# Designing a minibinder for a MobB domain

The surface this binder covers combines a hydrophobic patch, formed by the target's first strand and nearby helices, with loops that offer acidic side chains and exposed backbone. The target is a molybdopterin-guanine dinucleotide biosynthesis protein B (MobB) domain-containing protein from Sutterellaceae, and the binder is a helical protein of 77 residues. All structures and binding effects here are computed, not measured.

Target: MFLFGITGYSGSGKTTLNEKVVECLRALGYSVSCVKDAHHQVDLDTPGKDTYRYRVSGAEQVILRTPDRWALMEETPEGRKPLSEILRAMKPVDFVLLEGFKDDGDFPRIEVSRGPHKEAPLWTKRGDIVAVASDTPEGIPPGMSWLNLNEPRQVADFIVSLRDSWMKEKDNVKE

Starting binder: MRRRRRRDADDEEDDALLRFSLFLIRRAIRRFEEGLVSAEEAERQVTRSYDRVRAEDDGDEEAIRLYRRFLRLLRRR

In silico complex, binder last:
């Protein structure tokens, strides 16, 4: 599975780009899954529903199965499940889009940038930013790949090219 | 406390994340050799991923080899 991230400051448009990139990768014939890291407590179930009632009653896990999907919720009162354990539980796919997980491991990330920022770009602070997606290439040094934020297919093609390089390096790393 | 090794080392997702760290190290070195990134930027990128490898597998031979190669490249003009 090829891991990649799309990151950026709040209000950058990263969620919209994430959705469009998934659509592009699917249209190219790839399987894609997404993993999101949330920093604050979020309830995934609906108050009053059976699954909510089971969870608040103290169930360690609640599983909902339907004709066309299923979901598992696991309570983790001792801390967040490690990214490696999450990945191990996932069905193999061509691409995994990770939203967040800023400190949970190395994988290539694309920074989304839109308009002026009061803080320095993430690519100046992080070694895992491999490209910047923005409206124009202004302010991006020659050594940093620029992607047109308004052309999601260009972003998807770049991600595919990274995976091809990553797969090729796997084949050549023998000794 | 002993960690029980799984039946096949290829089943460990830690090995998958290690591959990404090595990929990023190699990419940073290649881009430095091609003159696409500064020495300061290349050092930041290599060191970040090298430290992550060490956290997962202190003594990974490929990572050590790549890091030593990078240090030699930095010493060249």

Each variant is built on and compared with the current lead, initially the starting binder. Mutated residues always belong to the binder.

## The hydrophobic patch and acidic loops

Binder F23, in helix 1, rests against target S165, W166 and E169, while Q45, in helix 2, lies on target G127. Is the variant with F23->M and Q45->M an upgrade or a downgrade?

A large predicted downgrade, and it is set aside. The model finds no reliable way to place it on the target. Flexible methionine may be a poor substitute for a flat ring, though either mutation could be responsible.

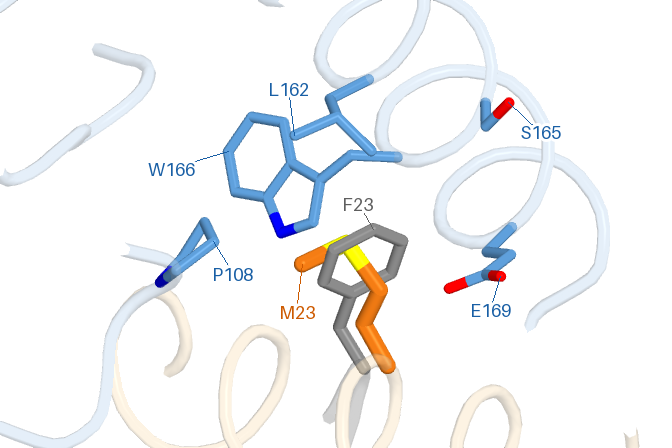
F23->M near target S165, W166 and E169, with the old side chain gray, the new one orange and target residues blue. Each close-up shows one of several predicted models, with close polar atoms joined by dashes; only those that persist from model to model count as bonds in the text.

In helix 1, D11 has no stable contact, E13 touches target L87 and R88, F20 sits among target F2, L3, F107, P108 and W166, and R27 hydrogen-bonds to the target's V130 backbone. Are D11->Y, E13->Q, F20->M and R27->V likely to hurt the interaction?

No, it probably stays the same, so the lead stands. The binder shifts: Q13 hydrogen-bonds to the target backbone around L87, M20 keeps most of the ring's neighbors, and Y11 and V27 make no lasting contact. Gains and losses may cancel.

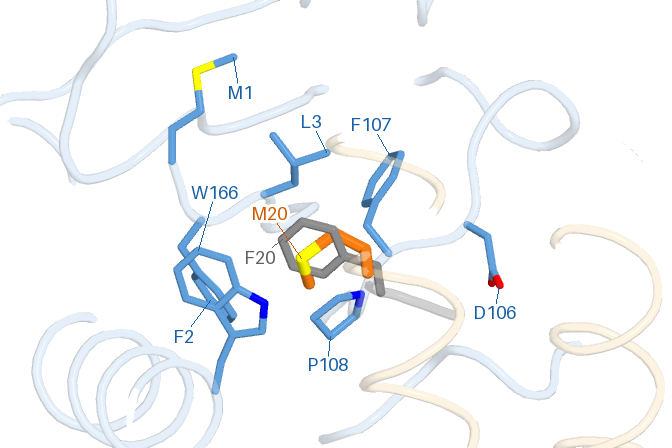
F20->M among target F2, L3, F107, P108 and W166.

F20->Q puts a polar side chain in that same hydrophobic site. With it comes R52->A in helix 2, where the arginine touches target D106 and hydrogen-bonds to the D103 backbone. What does the pair do to affinity?

It raises predicted affinity, and this variant becomes the current lead. Q20 leaves target W166 but retains its other neighbors and hydrogen-bonds to the L3 backbone, while A52 still touches D106. Glutamine may suit a site where backbone is exposed among hydrophobic groups, but the credit cannot be divided between the mutations.

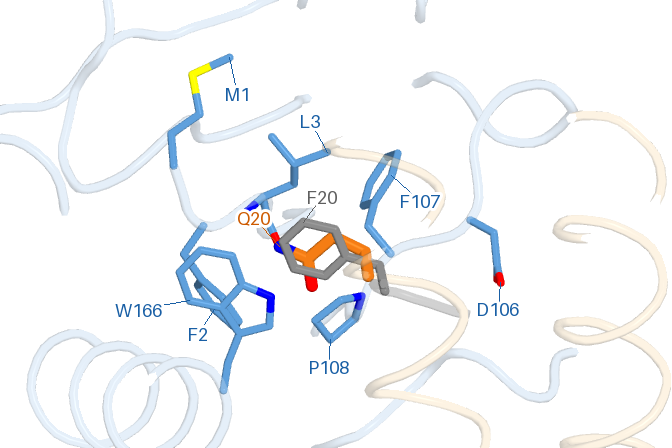
F20->Q beside target F2, L3, F107 and P108.

Binder R19, in helix 1, lies against target W166 and K170. R48, in helix 2, forms salt bridges with target D106 and D128 but is also near R109 and R126. Would a variant with R19->S and R48->Q be preferred?

Yes, it is predicted to bind better and takes over as the lead. S19 hydrogen-bonds to target W166, and Q48 to D106, D128 and the G127 backbone, although Q20 loses its backbone bond. Both old arginines sat near positive target residues, so neutral replacements plausibly relieve repulsion while supplying polar contacts.

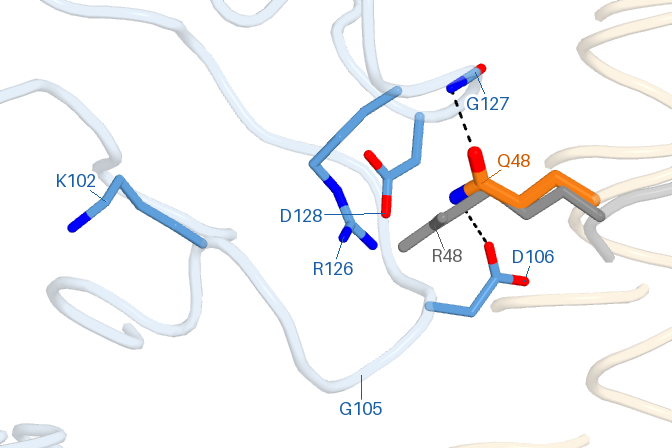
R48->Q near target D106, R126, G127 and D128.

## Facing the target's final helix

Binder F23 now contacts target F2, P108, L162, S165, W166 and E169. Further along helix 1, R26 leans on target E169 and R30 forms a salt bridge with it; R6, in the opening loop, has no regular partner. Do R6->K, F23->I, R26->V and R30->Q make an upgrade or a downgrade?

A steep downgrade in the prediction, with no trustworthy bound arrangement. Losing both the ring and the positive charges facing E169 could explain it, but the effects are not separable.

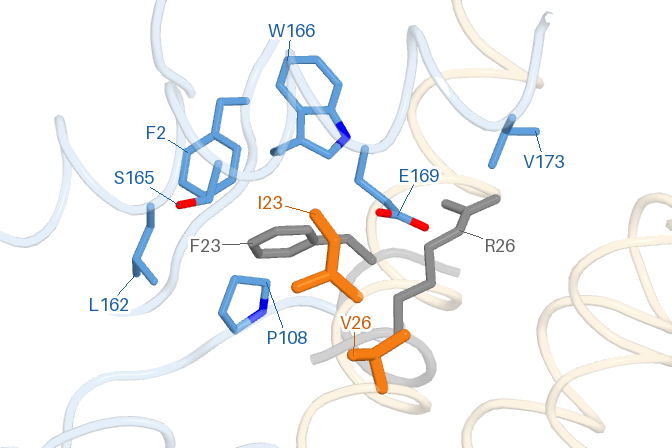
F23->I and R26->V near target L162, S165, W166 and E169.

In helix 1, L24 nestles against target D106, F107 and P108, R26 touches E169, and R31 hydrogen-bonds to the target's G143 backbone. Are L24->F, R26->K and R31->F, together with R6->D in the free loop, likely to hurt?

Yes, predicted binding suffers badly, and the complex cannot be modelled with confidence. Phenylalanine may be too bulky at 24, and its side chain cannot supply the hydrogen bond at 31.

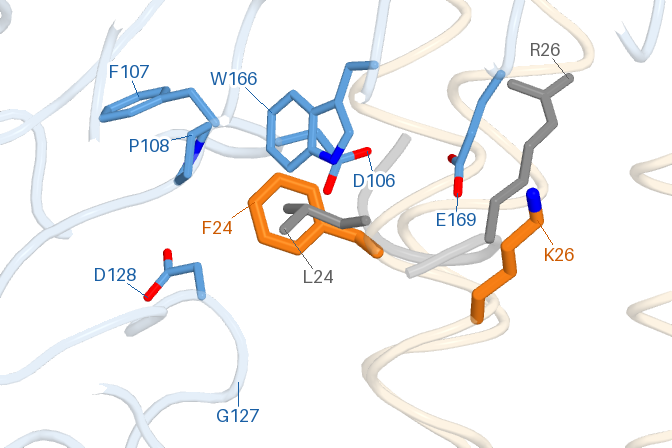
L24->F and R26->K near target D106, F107, P108 and E169.

## Helix 2 and the loop around target G127

Binder R44 hydrogen-bonds to the backbone of target W123 and R126, and Q48 to D106, D128 and G127. What do R44->L and Q48->M do to affinity?

Nothing meaningful; predicted affinity holds steady and the lead is unchanged. L44 and M48 both lie against target R126 and G127, with M48 also reaching D128. Nonpolar contact seems to compensate for the lost hydrogen bonds.

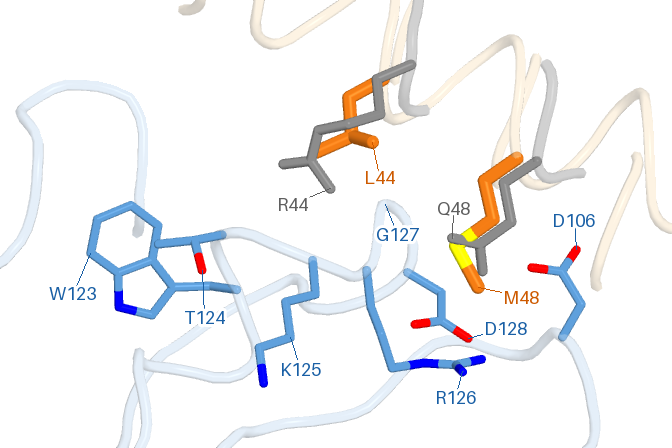
Q48->M and R44->L beside target D106, R126, G127 and D128.

## Along helix 1

Binder A16 touches target L3, and R26 rests on E169. Would the variant with A16->F and R26->S be preferred over the current lead?

No; neither is predicted to bind better, so the lead stays. F16 trades L3 for target M1 and L87, and S26 hydrogen-bonds to E169. There appears to be room at 16, and no strict need for charge at 26.

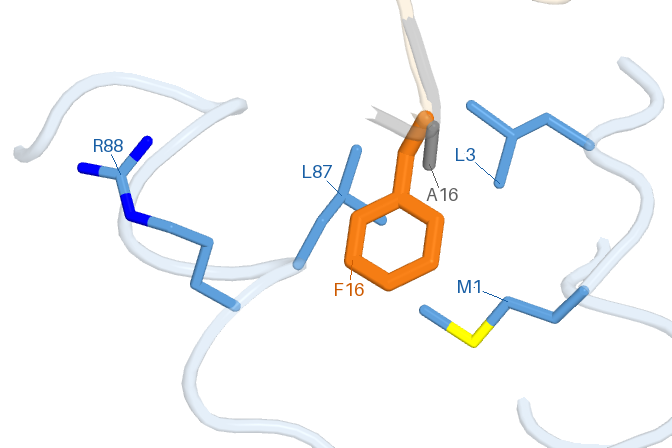
A16->F near target M1, L3, L87 and R88.

Binder L17 fits among target L3, L83, S84 and L87, while A52, across in helix 2, touches D106. Is the variant with L17->M and A52->K an upgrade or a downgrade?

A severe predicted downgrade. M17 exchanges target L3 for G105, and K52 reaches the D103 backbone as arginine once did. Binder Q20 loses touch with F107 and P108, and Q48 loses its bond to D106, suggesting that one or both longer side chains unsettle the central fit.

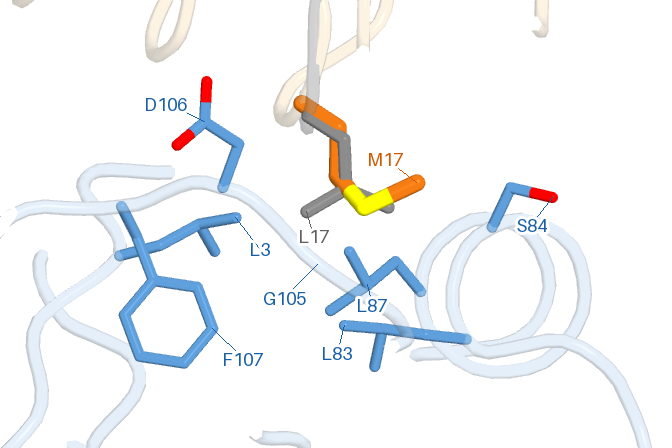
L17->M among target L3, L83, S84, L87 and G105.

Binder R27 lies on target V130, and R30 pairs with E169. Are R27->E and R30->A likely to hurt the interaction?

Yes, they are expected to hurt it greatly. E27 puts negative charge near target E169, A30 makes no sustained contact, and binder R31 loses its bond to G143. Replacing attraction with repulsion is the likely cause, especially as neutral valine at 27 was tolerated in an earlier combination.

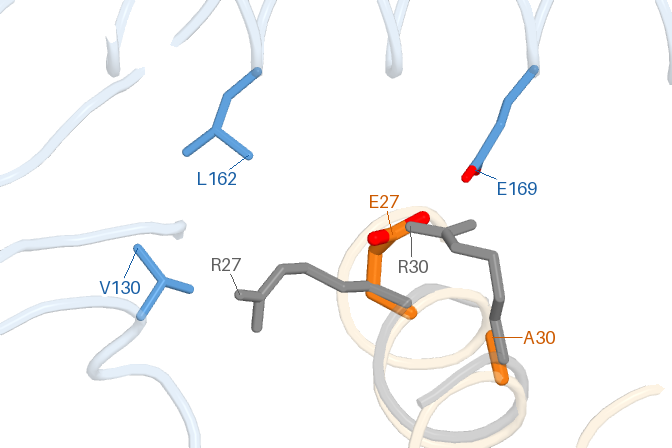
R27->E and R30->A near target V130, L162 and E169.

## Around target G127 and W166

Binder Q45 sits against target G127, whereas R6 has no steady partner. What do R6->Y and Q45->I do to affinity?

They lower predicted affinity, and the variant is dropped. Y6 stays unengaged and I45 still touches G127, but binder Q48 loses its hydrogen bond to D106. Branched isoleucine may sit awkwardly so close to the target backbone.

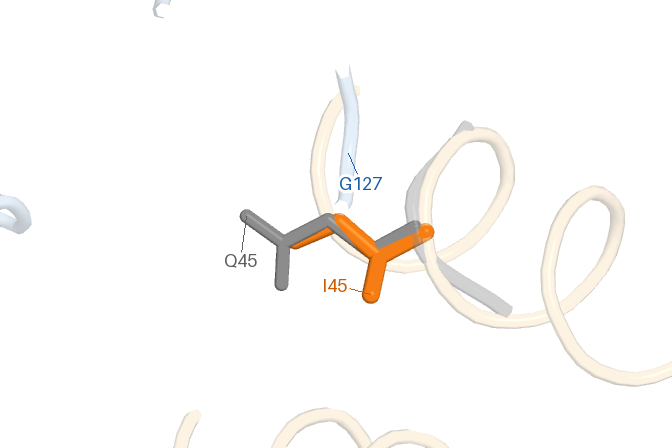
Q45->I beside target G127.

Binder F23 spans the patch around target W166, and E56, in helix 2, only grazes target S84. Would a variant with F23->A and E56->P be preferred?

No, the current lead is predicted to bind far better, and the variant has no dependable docked position. Alanine would leave the ring's space largely empty, and proline could also distort helix 2.

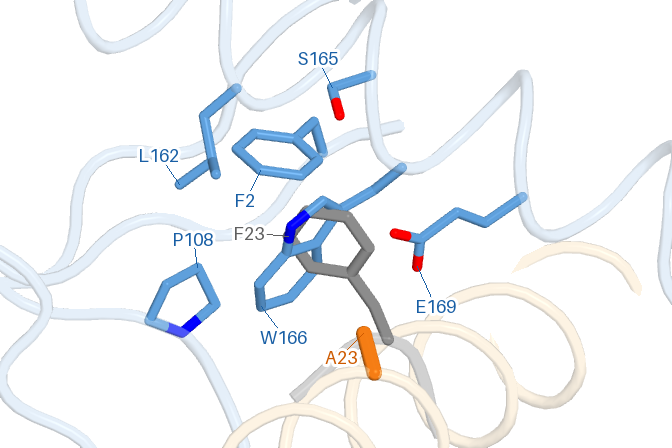
F23->A near target F2, P108, L162 and W166.

## The rim of the interface

Binder A16 touches target L3, R31 bonds to the G143 backbone, R44 bonds to the backbone of W123 and R126, and R6 remains free. Do R6->Y, A16->R, R31->H and R44->T make an upgrade or a downgrade?

A major downgrade, by the prediction. R16 reaches target M1 and the L87 backbone, H31 keeps the G143 bond, and Y6 finds no partner. T44 merely brushes G127, while binder Q20 and Q48 lose contact with P108 and the bond to D106, respectively. A charge at a hydrophobic edge and a short side chain at 44 may both contribute.

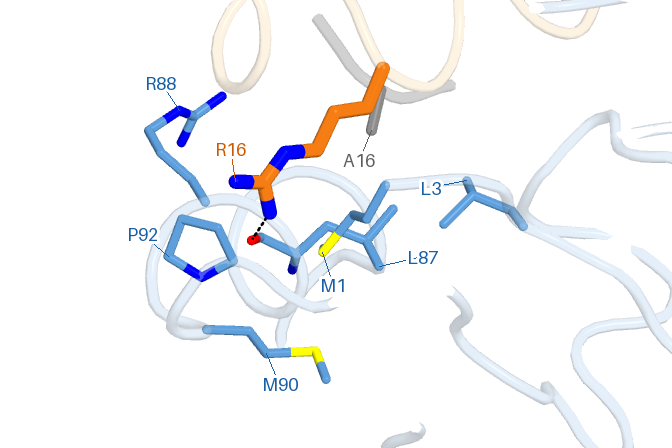
A16->R near target M1, L3, L87 and R88.

Binder A16 meets target L3 and Q45 meets G127; E41 and R54, both in helix 2, have no stable contacts. Are A16->L, E41->Q, Q45->A and R54->Q likely to hurt?

No, they should actually help, according to the model, and this variant becomes the lead. L16 bridges target M1, L3 and W166, Q41 hydrogen-bonds to the P142 backbone, A45 keeps G127, and Q54 stays free. Binder V37 and R44 gain contacts with G143 and T124, respectively. Leucine may fill the hydrophobic edge while alanine lets helix 2 settle closer, but no mutation is tested alone.

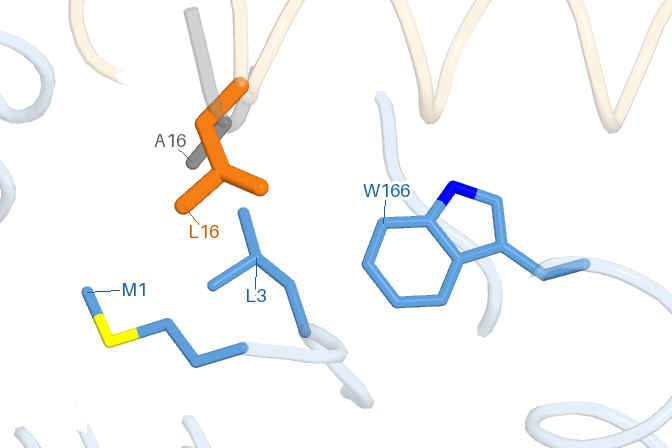
A16->L beside target M1, L3 and W166.

## The central patch and connecting loop

Binder F23 still occupies the site between target P108 and W166. L36, in the loop joining the helices, lightly touches target G143. What do F23->V and L36->S do to affinity?

They sharply lower predicted affinity, leaving no credible model of the complex. Every variant lacking F23 behaves this way, which points to the missing ring, although each carries other mutations too.

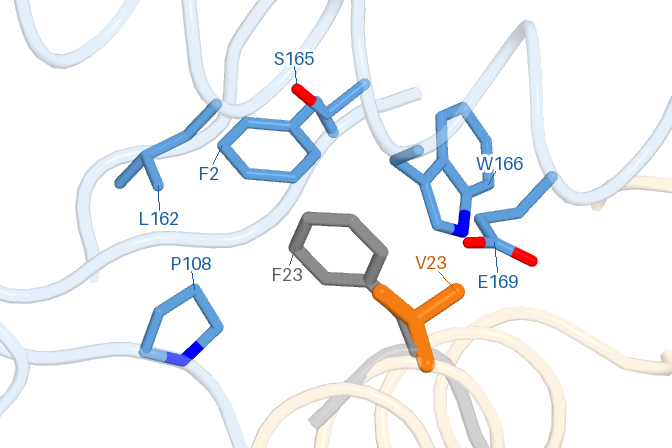
F23->V near target F2, P108, L162 and W166.

Binder E13, in helix 1, has no consistent contact in the current lead, and L36 skims target G143. Would the variant with E13->A and L36->E be preferred?

No; the two are predicted to bind about equally, and the lead is kept. A13 touches target L87 and R88, E36 remains marginal, and binder R30 loses its salt bridge to E169. These small changes may offset each other.

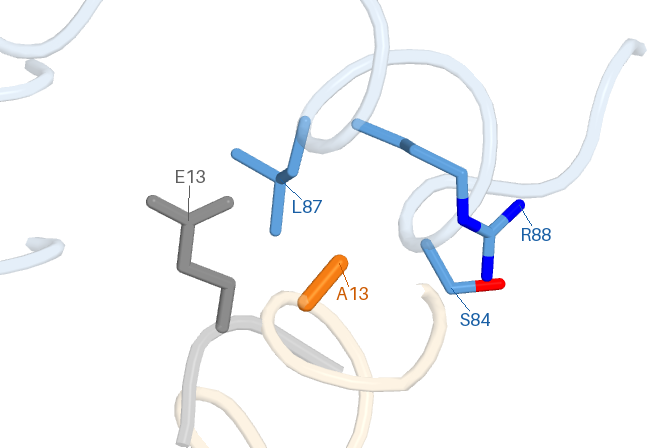
E13->A near target S84, L87 and R88.

In the connecting loop, binder V37 rests on target G143 and L36 hardly reaches it. Is the variant with L36->E and V37->I an upgrade or a downgrade?

Neither; it is a predicted sideways move and is not carried forward. I37 rests on G143 as valine did, and E36 adds little, consistent with a tolerant edge.

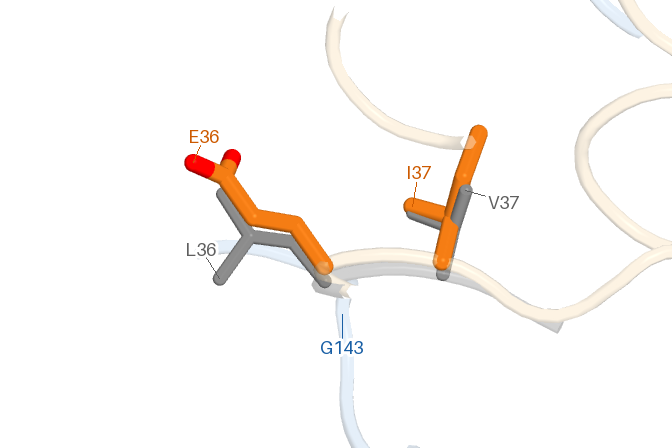
V37->I and L36->E beside target G143.

## What this target wants from a binder

The best design carries A16->L, R19->S, F20->Q, E41->Q, Q45->A, R48->Q, R52->A and R54->Q. It is predicted to bind far better than the starting binder, with a confidently modelled interface.

Final binder: MRRRRRRDADDEEDDLLLSQSLFLIRRAIRRFEEGLVSAEQAERAVTQSYDAVQAEDDGDEEAIRLYRRFLRLLRRR

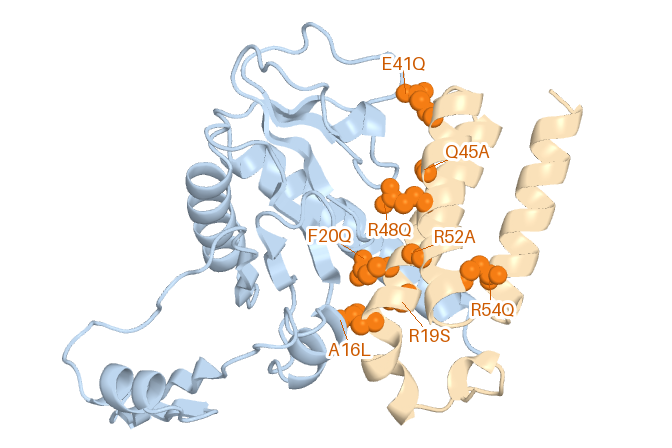
The final complex, with the target pale blue, the binder pale orange and side chains that differ from the start shown as orange spheres.

Because mutations came in groups, preferences at single positions are inferences. The predictions favor a hydrophobic core on binder helix 1: phenylalanine at 23 against target P108, L162 and W166, with leucines at 16, 17 and 24. Beside it, they favor neutral polar residues, serine at 19 and glutamine at 20. Arginines at 27, 30 and 31 suit the stretch facing target V130, E169 and G143, while position 26 is more forgiving.

On helix 2, the predictions favor alanine at 45 and 52, close to target G127 and D106, with S49 bonding to D106. Glutamine suits 41 and 48, and arginine at 44 reaches the target backbone, though leucine at 44 with methionine at 48 does about as well.

The changes to avoid are those seen in variants with weaker predicted binding: above all replacing F23, and also acid at 27 near target E169, arginine at 16, methionine at 17 with lysine at 52, and extra bulk at 24 or branching at 45.